# Side-chain substitutions in an Fv directed at archaeal adenosylmethionine decarboxylase

## The site and the starting interface

This site on an archaeal adenosylmethionine decarboxylase poses a problem of mixed chemistry. Its loops expose prolines, glycines and a leucine close to acidic and basic side chains, so a binder must cover nonpolar surface while accommodating charges and backbone groups that otherwise face water. The structures and effects described here are computational predictions assessed at the interface, not measurements.

Target sequence: MNIKYLYAKLNGCRPDKLADEKVLVRLLDDISSEINVHVVKRMSHYYGPGVSVVFLLAESHISVHTWPELGFADFEIVSCTGNSDVNKGLEMAAKALGATKVDKQISEYKQNVPVINIRKRRESKI

Starting antibody Fv: VH: EVQLQQSGPVLVKPGASVKISCKASGYTFTRYLIHWVRQSNGKSLEWIGRINTDSGDTSYKHNFKDKASLTVDKSSSTAYMELHSLTSEDSAVYYCARLYFEYWGQGTTLTVSS VL: QAVVTQESALTTSPGETVTLTCRSSTGAVTREHLANWVQEKPDHLFTGLIAGTDYRLPGVPARFSGSLIGDKAALTITGAQTEDEAIYFCALLYDDHWVFGGGTKLTVL

Co-folded model of the target and the binder:
């Protein structure tokens, strides 16, 4: 199993987008759908004017933290699914937030991790 | 309606300290940071600093770092600026302004006179 | 120390398009400078118009727009009105602090 880590600093972002909790939650939902990751739990906090949004994925996460007063966002995707296009996720975030400069770093580690049967647990709760 | 109501004019002698208040109404105070800006002799504006009204985190222009101290009282939705070791060069109109400089207080005239 | 420079005065007529500029002593103005535009009317009535280069603040008339033109930030008033006679300040962000320009007096005749 390959674990991909994407870290990015988004600069020159639109302050109105960075301060909008609903826009940021929707952005992470759209990214999660596009890169085919399963969202387990959504958490967000508005601490004014900045926002933090963290999505718990199956054994990983996606997050954004914003500083509207500086036009800046800190964006992270960690994915264990192997086929996830983390670059597409970043492209979507940069476009949605109007970033004019993106400083990214991608790391990939190979790890033997047992498959967790999360689907069966969710079905039993339905 | 958003309002920033500042304390009244102040006349003091050199060496004094003063505390200027900025009471916010018409919005959730902790959702928007507050800037402090001064205007000397009706000329250009000088940014002094800003405060995050939720965390209390501050940032100051370098030349104001030892001159100004910014605080907030969340329970009264009030931001404060304390000015120290005043000189005649500090005579100005002082403003508070919200996050995007969209709303401003009415100004507080400070006169430092020997 | 960065210096922010604006035209000292401009004159226009009702219905005309006028552009005010904002220049940085450190080089080209970019979106990272988060150019803000503020209007001062008589009796120290300050109102924000534009934040983050081009974000028109709520309640600001559509005739006001912000942009980058060449190496400068710009405020454009498309179809100036007599009530637009005012002093206009720009502010640029440098890391974590703001620097205001000297202001432009706009006269609408």
């Amino acid at each position: 199993m390959n674990i991909k880590y994407l870290y990015a600093k988004l600069n020159g972002c639109r302050p109105d987008k960075l301060a909008d909790e609903k826009v940021l939650v929707r952005l992470l939902d759209d990214i999660s759908s596009e890169i085919n990751v399963h969202v387990v739990k959504r958490m967000s906090h508005y601490y004014g004017p900045g926002v933090s949004v963290v999505f718990l994925l199956a054994e990983s996460h996606i997050s954004v933290h914003t500083w509207p007063e500086l036009g800046f966002a800190d964006f992270e995707i960690v994915s264990c699914t192997g086929n996830s296009d983390v670059n597409k996720g970043l492209e979507m975030a940069a476009k949605a937030l109007g970033a004019t400069k993106v400083d990214k770093q991608i790391s990939e580690y190979k790890q033997n991790v047992p498959v967790i049967n999360i689907r069966k647990r969710r079905e039993s709760k339905i | 309606e958003v309002q920033l109501q500042q304390s009244g004019p102040v006349l003091v002698k050199p060496g004094a300290s003063v505390k200027i208040s900025c009471k916010a109404s018409g919005y959730t105070f902790t959702r928007y940071l507050i800037h402090w800006v001064r205007q000397s002799n009706g000329k250009s504006l000088e940014w002094i600093g800003r405060i995050n009204t939720d965390s209390g985190d501050t940032s100051y222009k370098h030349n104001f770092k030892d001159k100004a101290s910014l605080t907030v009282d969340k329970s009264s939705s009030t931001a404060y600026m304390e000015l120290h070791s005043l000189t005649s060069e500090d005579s100005a109109v002082y403003y508070c302004a919200r996050l995007y400089f969209e709303y401003w207080g009415q100004g507080t005239t400070l006169t430092v006179s020997s | 120390q960065a210096v922010v420079t604006q035209e000292s005065a401009l004159t226009t007529s009702p219905g005309e398009t006028v552009t005010l500029t904002c220049r940085s002593s450190t080089g080209a103005v970019t979106r990272e400078h988060l150019a803000n535009w503020v209007q001062e009317k008589p009796d120290h009535l300050f109102t924000g118009l534009i934040a983050g280069t081009d974000y028109r603040l709520p309640g600001v008339p559509a005739r006001f727009s912000g942009s980058l033109i060449g190496d400068k930030a710009a405020l454009t008033i498309t179809g100036a009105q007599t009530e637009d006679e005012a002093i206009y300040f720009c502010a640029l962000l440098y890391d974590d602090h703001w620097v205001f320009g000297g202001g432009t007096k706009l006269t609408v005749l």

Numbering is sequential along each chain. Antibody residues and substitutions are marked heavy-chain or light-chain, and unmarked residues belong to the target.

The site comprises N11–D16, L18, Y46–P49, P68–G71, T100 and K101. In the starting model, the heavy chain meets Y46, G48, P49, E69 and P15, while the light chain meets N11, D16, L70, G71 and T100. Each trial modifies the baseline, meaning the best design so far, and is compared with it.

## Loop contacts from P15 to Y46 and T100

Trial 1 combines heavy-chain Y100F with light-chain Y55N and is predicted to diminish binding sharply. In the baseline, heavy-chain Y100 in CDR-H3 rests against P15 and hydrogen-bonds to its backbone, while light-chain Y55 in CDR-L2 lies against D16. The substitutions remove a hydroxyl from the first position and an aromatic ring from the second. The variant has no reliable modelled pose, and this trial cannot separate the two effects.

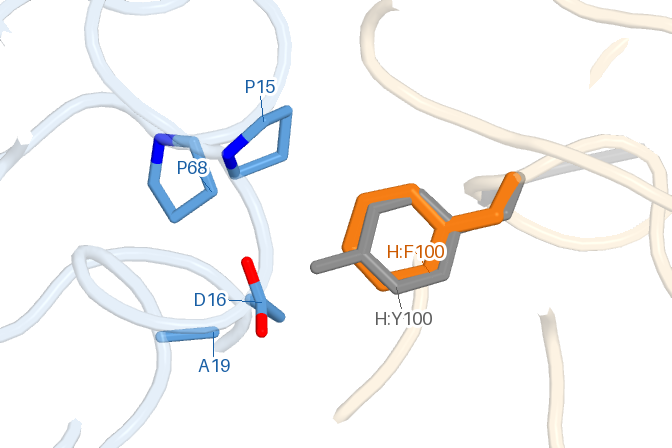
Heavy-chain Y100F near P15, D16 and P68, with the old side chain in gray, the new one in orange and target residues in blue. Throughout, dashed lines are the polar contacts of just the one model drawn; the description keeps to bonds found in a majority of the models.

In trial 2, light-chain R31Y and L34W give what is expected to be a weaker binder. These CDR-L1 positions originally contact T100 and the L70–G71 segment, respectively. Two rigid aromatics may fit less readily than the flexible arginine and compact leucine, although the complex is too uncertain to show a clash.

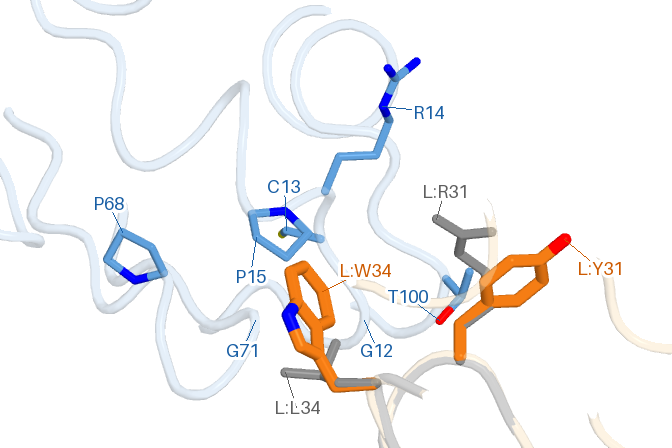
Light-chain R31Y and L34W, overlaid on the baseline pose near P15, P68, G71 and T100.

Heavy-chain T30S and R31H, paired in trial 3, are predicted to diminish binding greatly. In CDR-H1, the threonine only grazes Y47 and G48, whereas the arginine lies against Y46 and hydrogen-bonds to it through its own backbone. Histidine is shorter and usually uncharged, so it may be a poor replacement. Without a dependable pose, neither substitution can be singled out.

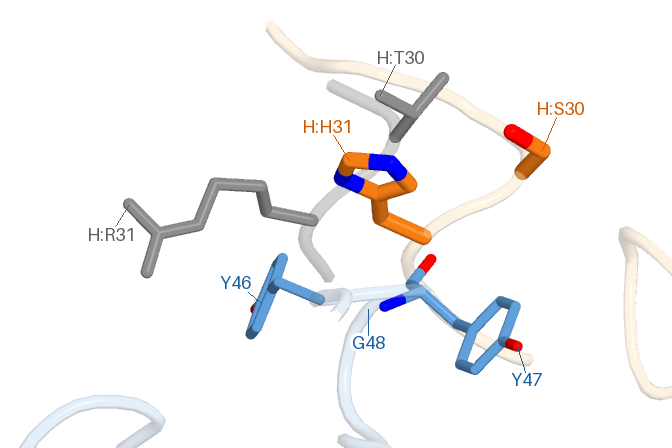
Heavy-chain T30S and R31H beside Y46, Y47 and G48.

With light-chain R31Q and E32Y, the trial 4 variant is expected to be a much weaker binder. The original side chains contact T100 and N11, respectively, and both lose their charge. This part of the site may prefer charged partners, but the new contacts cannot be modelled with confidence.

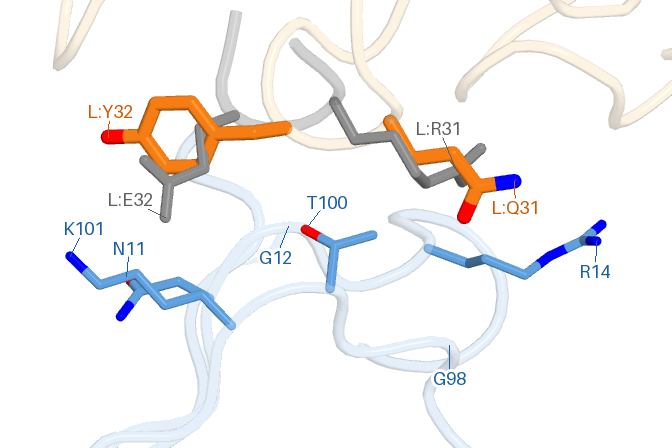
Light-chain R31Q and E32Y near N11, R14, T100 and K101.

Trial 5 introduces heavy-chain R31M and Y100V, which are predicted to diminish binding severely. Methionine keeps a flexible chain at the position facing Y46 but lacks the guanidinium group, and valine offers P15 neither a ring nor a hydroxyl. Either loss could matter, and no trustworthy pose emerges to distinguish them.

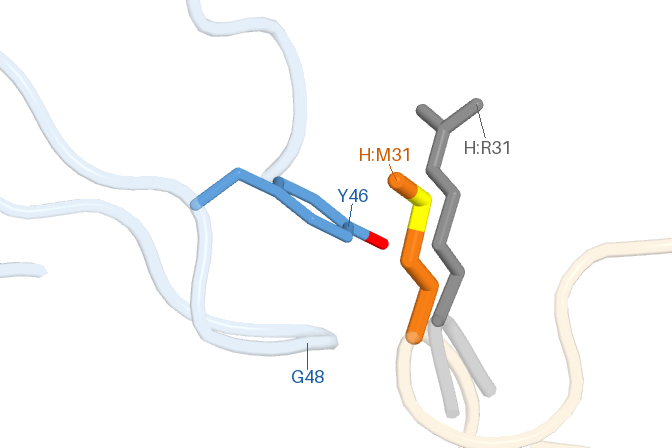
Heavy-chain R31M, overlaid on the baseline pose beside Y46 and G48.

Light-chain Y55P, alone in trial 6, yields what is expected to be a weaker binder. Proline removes the broad ring that meets D16 and restricts the CDR-L2 backbone. The variant's placement is unresolved, but this result and trial 1 are both consistent with a need for an aromatic side chain here.

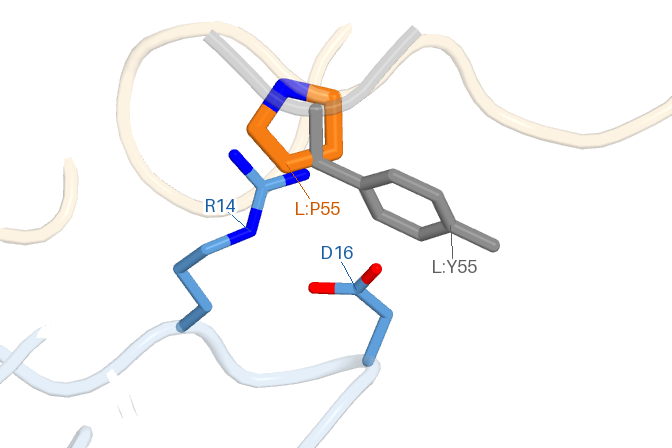
Light-chain Y55P near R14 and D16.

In trial 7, heavy-chain R31W is predicted to diminish binding steeply. The arginine's contact with Y46 gives way to no well-defined arrangement. Because histidine and methionine also appear in weaker variants, arginine's combination of reach and positive charge, which suits a tyrosine ring, may matter more than bulk.

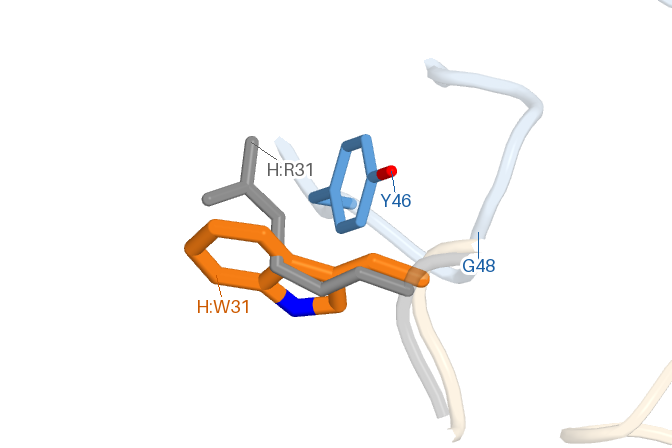
Heavy-chain R31W, overlaid on the baseline pose near Y46 and G48.

Trial 8 makes the single substitution light-chain R31I, and the result is expected to be a far weaker binder. Short, branched isoleucine may fail to reproduce the contact with T100, though the model is too uncertain to confirm this. Tyrosine and glutamine at this position also lack the charge and accompany predicted losses. The starting design remains the baseline.

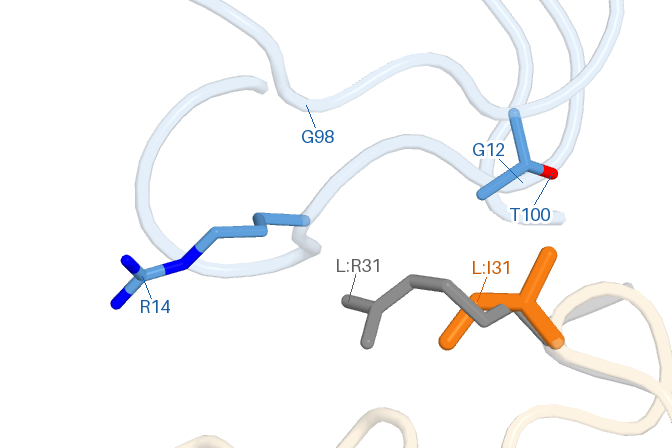
Light-chain R31I near G12, R14 and T100.

## The Y47–P49 loop and the surface around P15

Trial 9 joins heavy-chain N52V to Y100F and is predicted to boost binding. In CDR-H2, the asparagine's hydrogen bond to the G48 backbone gives way to light valine contacts with Y47, G48 and P49. The phenylalanine stays against P15 without the tyrosine's hydrogen bond.

Both bonds are therefore dispensable in this combination, perhaps because nonpolar groups cover these proline-containing patches at a lower cost in displaced hydration. Neither substitution can take sole credit, but the result casts suspicion on light-chain Y55N in trial 1. Both substitutions enter the baseline.

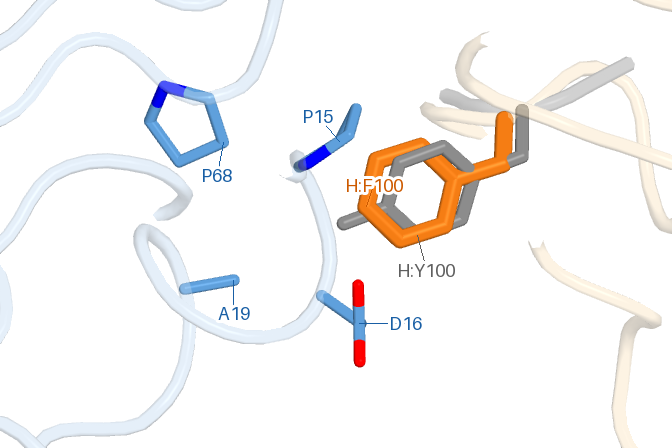
Heavy-chain Y100F beside P15, D16, A19 and P68.

Heavy-chain Y32S, in trial 10, produces what is expected to be a stronger binder. The tyrosine only brushes G48, and the serine lightly touches both G48 and P49, while the backbone hydrogen bond from heavy-chain R31 to Y46 disappears. These contacts do not readily explain the gain, though a smaller side chain may let CDR-H1 settle differently. The serine is carried forward.

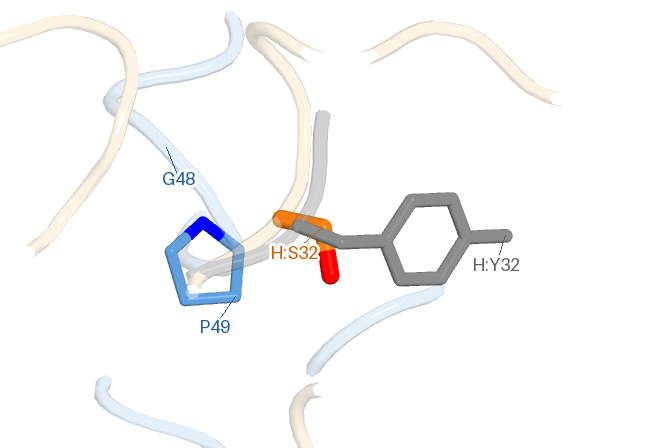
Heavy-chain Y32S next to G48 and P49.

In trial 11, light-chain L34Y and Y55W together are predicted to boost binding. The new tyrosine keeps the leucine's contacts with L70 and G71, extends to P15, P68 and E69, and hydrogen-bonds to the P68 backbone. The tryptophan retains D16 and also reaches P15. Aromatic faces commonly pair well with proline rings, which offers a plausible explanation for either substitution. Both join the baseline.

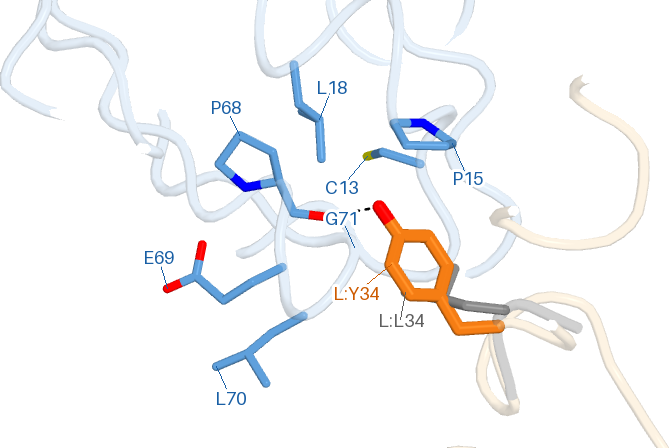
Light-chain L34Y among P15, P68, E69, L70 and G71.

## Contacts with Y47 and the P68–G71 loop

Trial 12 pairs heavy-chain D54Y with light-chain D96E and is predicted to leave binding essentially unchanged. The tyrosine in CDR-H2 turns a glancing contact with Y47 into a closer one, and the longer glutamate in CDR-L3 does the same at L70. The added contact brings no evident net benefit, and neither substitution is kept.

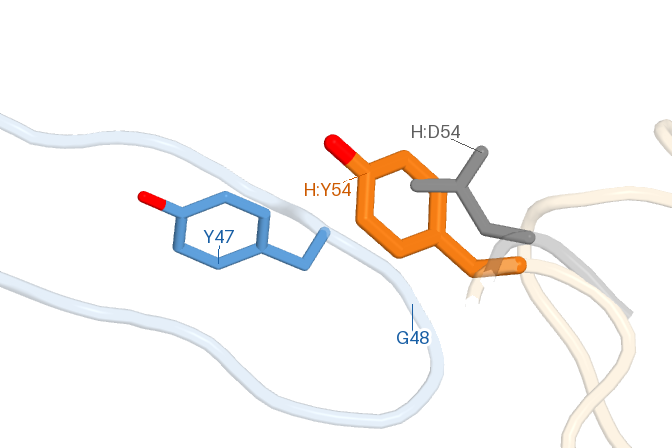
Heavy-chain D54Y beside Y47 and G48.

When heavy-chain D54Y is combined with heavy-chain L99T in trial 13, the variant is expected to be a much weaker binder. The tyrosine again meets Y47, but the threonine in CDR-H3 touches only P49, where leucine spans P49 and E69. The return of the backbone hydrogen bond from heavy-chain R31 to Y46 does not compensate. Since the tyrosine is tolerated in trial 12, the shorter, more polar threonine is the likelier cause.

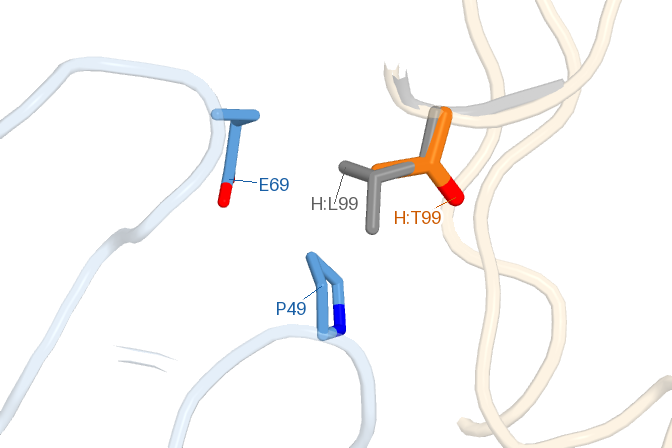
Heavy-chain L99T near P49 and E69.

Trial 14 tests the reversion light-chain Y34L, and predicted binding stays about the same. Leucine keeps L70 and G71 but gives up P15, P68, E69 and the hydrogen bond. The tyrosine's wider contacts thus appear to add little net benefit, which points to light-chain Y55W as the main source of the gain in trial 11. The baseline retains the tyrosine.

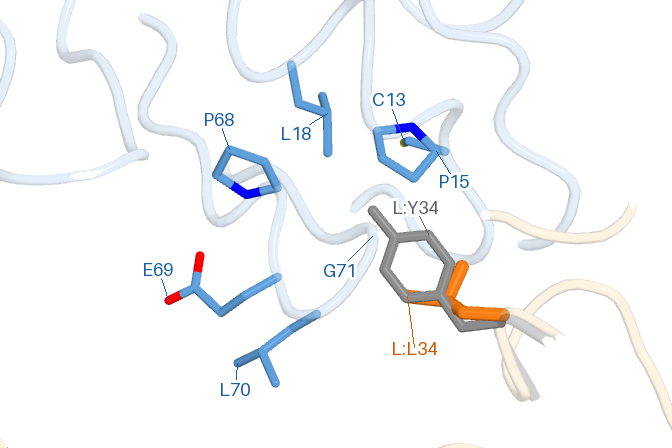
Light-chain Y34L near P15, P68, L70 and G71.

Heavy-chain L99T and light-chain Y34L, combined in trial 15, are predicted to diminish binding. The threonine again loses E69, and the leucine again contacts only L70 and G71. Light-chain R31 also ends up close to R14, a potentially repulsive pairing of positive charges. Because the reversion alone is neutral, the loss probably traces to the threonine.

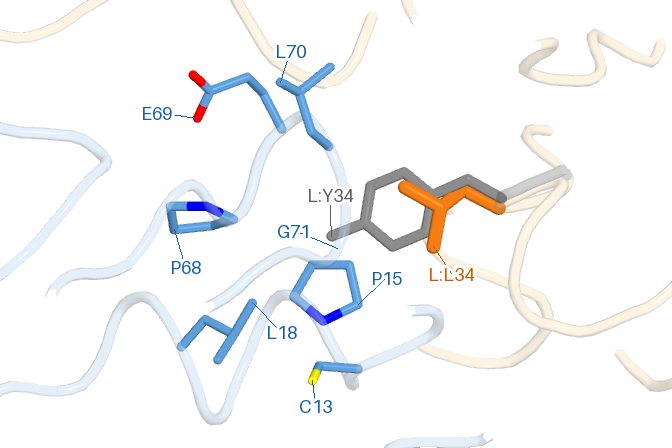
Light-chain Y34L shown with P15, P68, E69, L70 and G71.

Trial 16 couples heavy-chain L99T with light-chain W98Q, giving what is expected to be a far weaker binder. In the baseline, the leucine contacts P49 and E69, while the CDR-L3 tryptophan only skims E69. The variant cannot be placed reliably. The outcome agrees with the other threonine variants, and any separate cost of losing the tryptophan remains unknown.

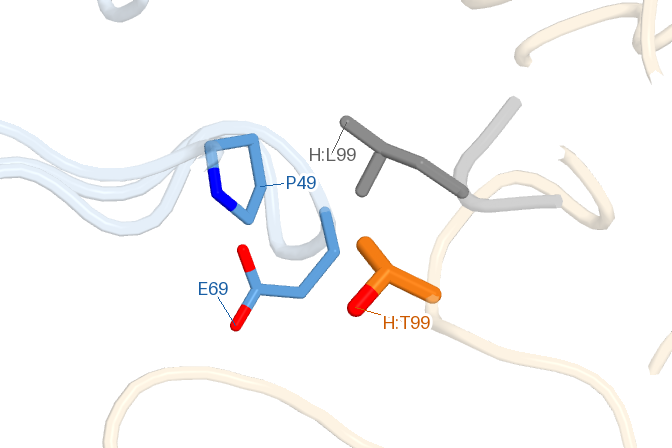
Heavy-chain L99T shown with P49 and E69.

## The resulting interface

The best design is the one from trial 11, carrying heavy-chain Y32S, N52V and Y100F with light-chain L34Y and Y55W. Its interface is confidently modelled, and it is expected to be a much stronger binder than the starting Fv.

Final Fv: VH: EVQLQQSGPVLVKPGASVKISCKASGYTFTRSLIHWVRQSNGKSLEWIGRIVTDSGDTSYKHNFKDKASLTVDKSSSTAYMELHSLTSEDSAVYYCARLFFEYWGQGTTLTVSS VL: QAVVTQESALTTSPGETVTLTCRSSTGAVTREHYANWVQEKPDHLFTGLIAGTDWRLPGVPARFSGSLIGDKAALTITGAQTEDEAIYFCALLYDDHWVFGGGTKLTVL

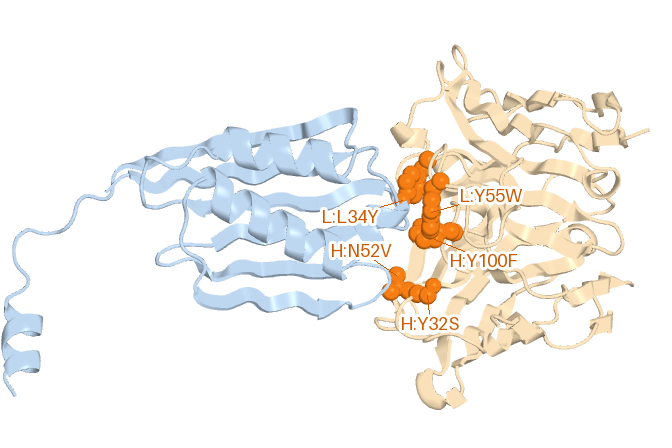
The whole final complex, with the target in pale blue, the binder in pale orange and side chains that differ from the start as orange spheres.

## What the target asks of a binder

The predictions favor aromatic cover around P15, with heavy-chain F100 against P15 and P68 and light-chain W55 against P15 and D16. They also favor the nonpolar reach of heavy-chain L99 across P49 and E69. Near G48, the preferred design has a small serine at heavy-chain position 32 and a valine at heavy-chain position 52, the latter tested only in combination. Either tyrosine or leucine serves at light-chain position 34, facing L70 and G71.

Arginine is favored at position 31 of both chains, meeting Y46 from the heavy chain and T100 from the light chain. Light-chain E32 against N11 and K101, heavy-chain L33 against E69 and light-chain L93 against L70 complete the modelled interface, although their individual contributions are untested.

The predictions argue against replacing either arginine, shortening heavy-chain L99 to threonine or removing the aromatic ring at light-chain position 55. Extra contacts and hydrogen bonds are not dependable guides here, since some are gained without benefit and others are lost as predicted binding improves.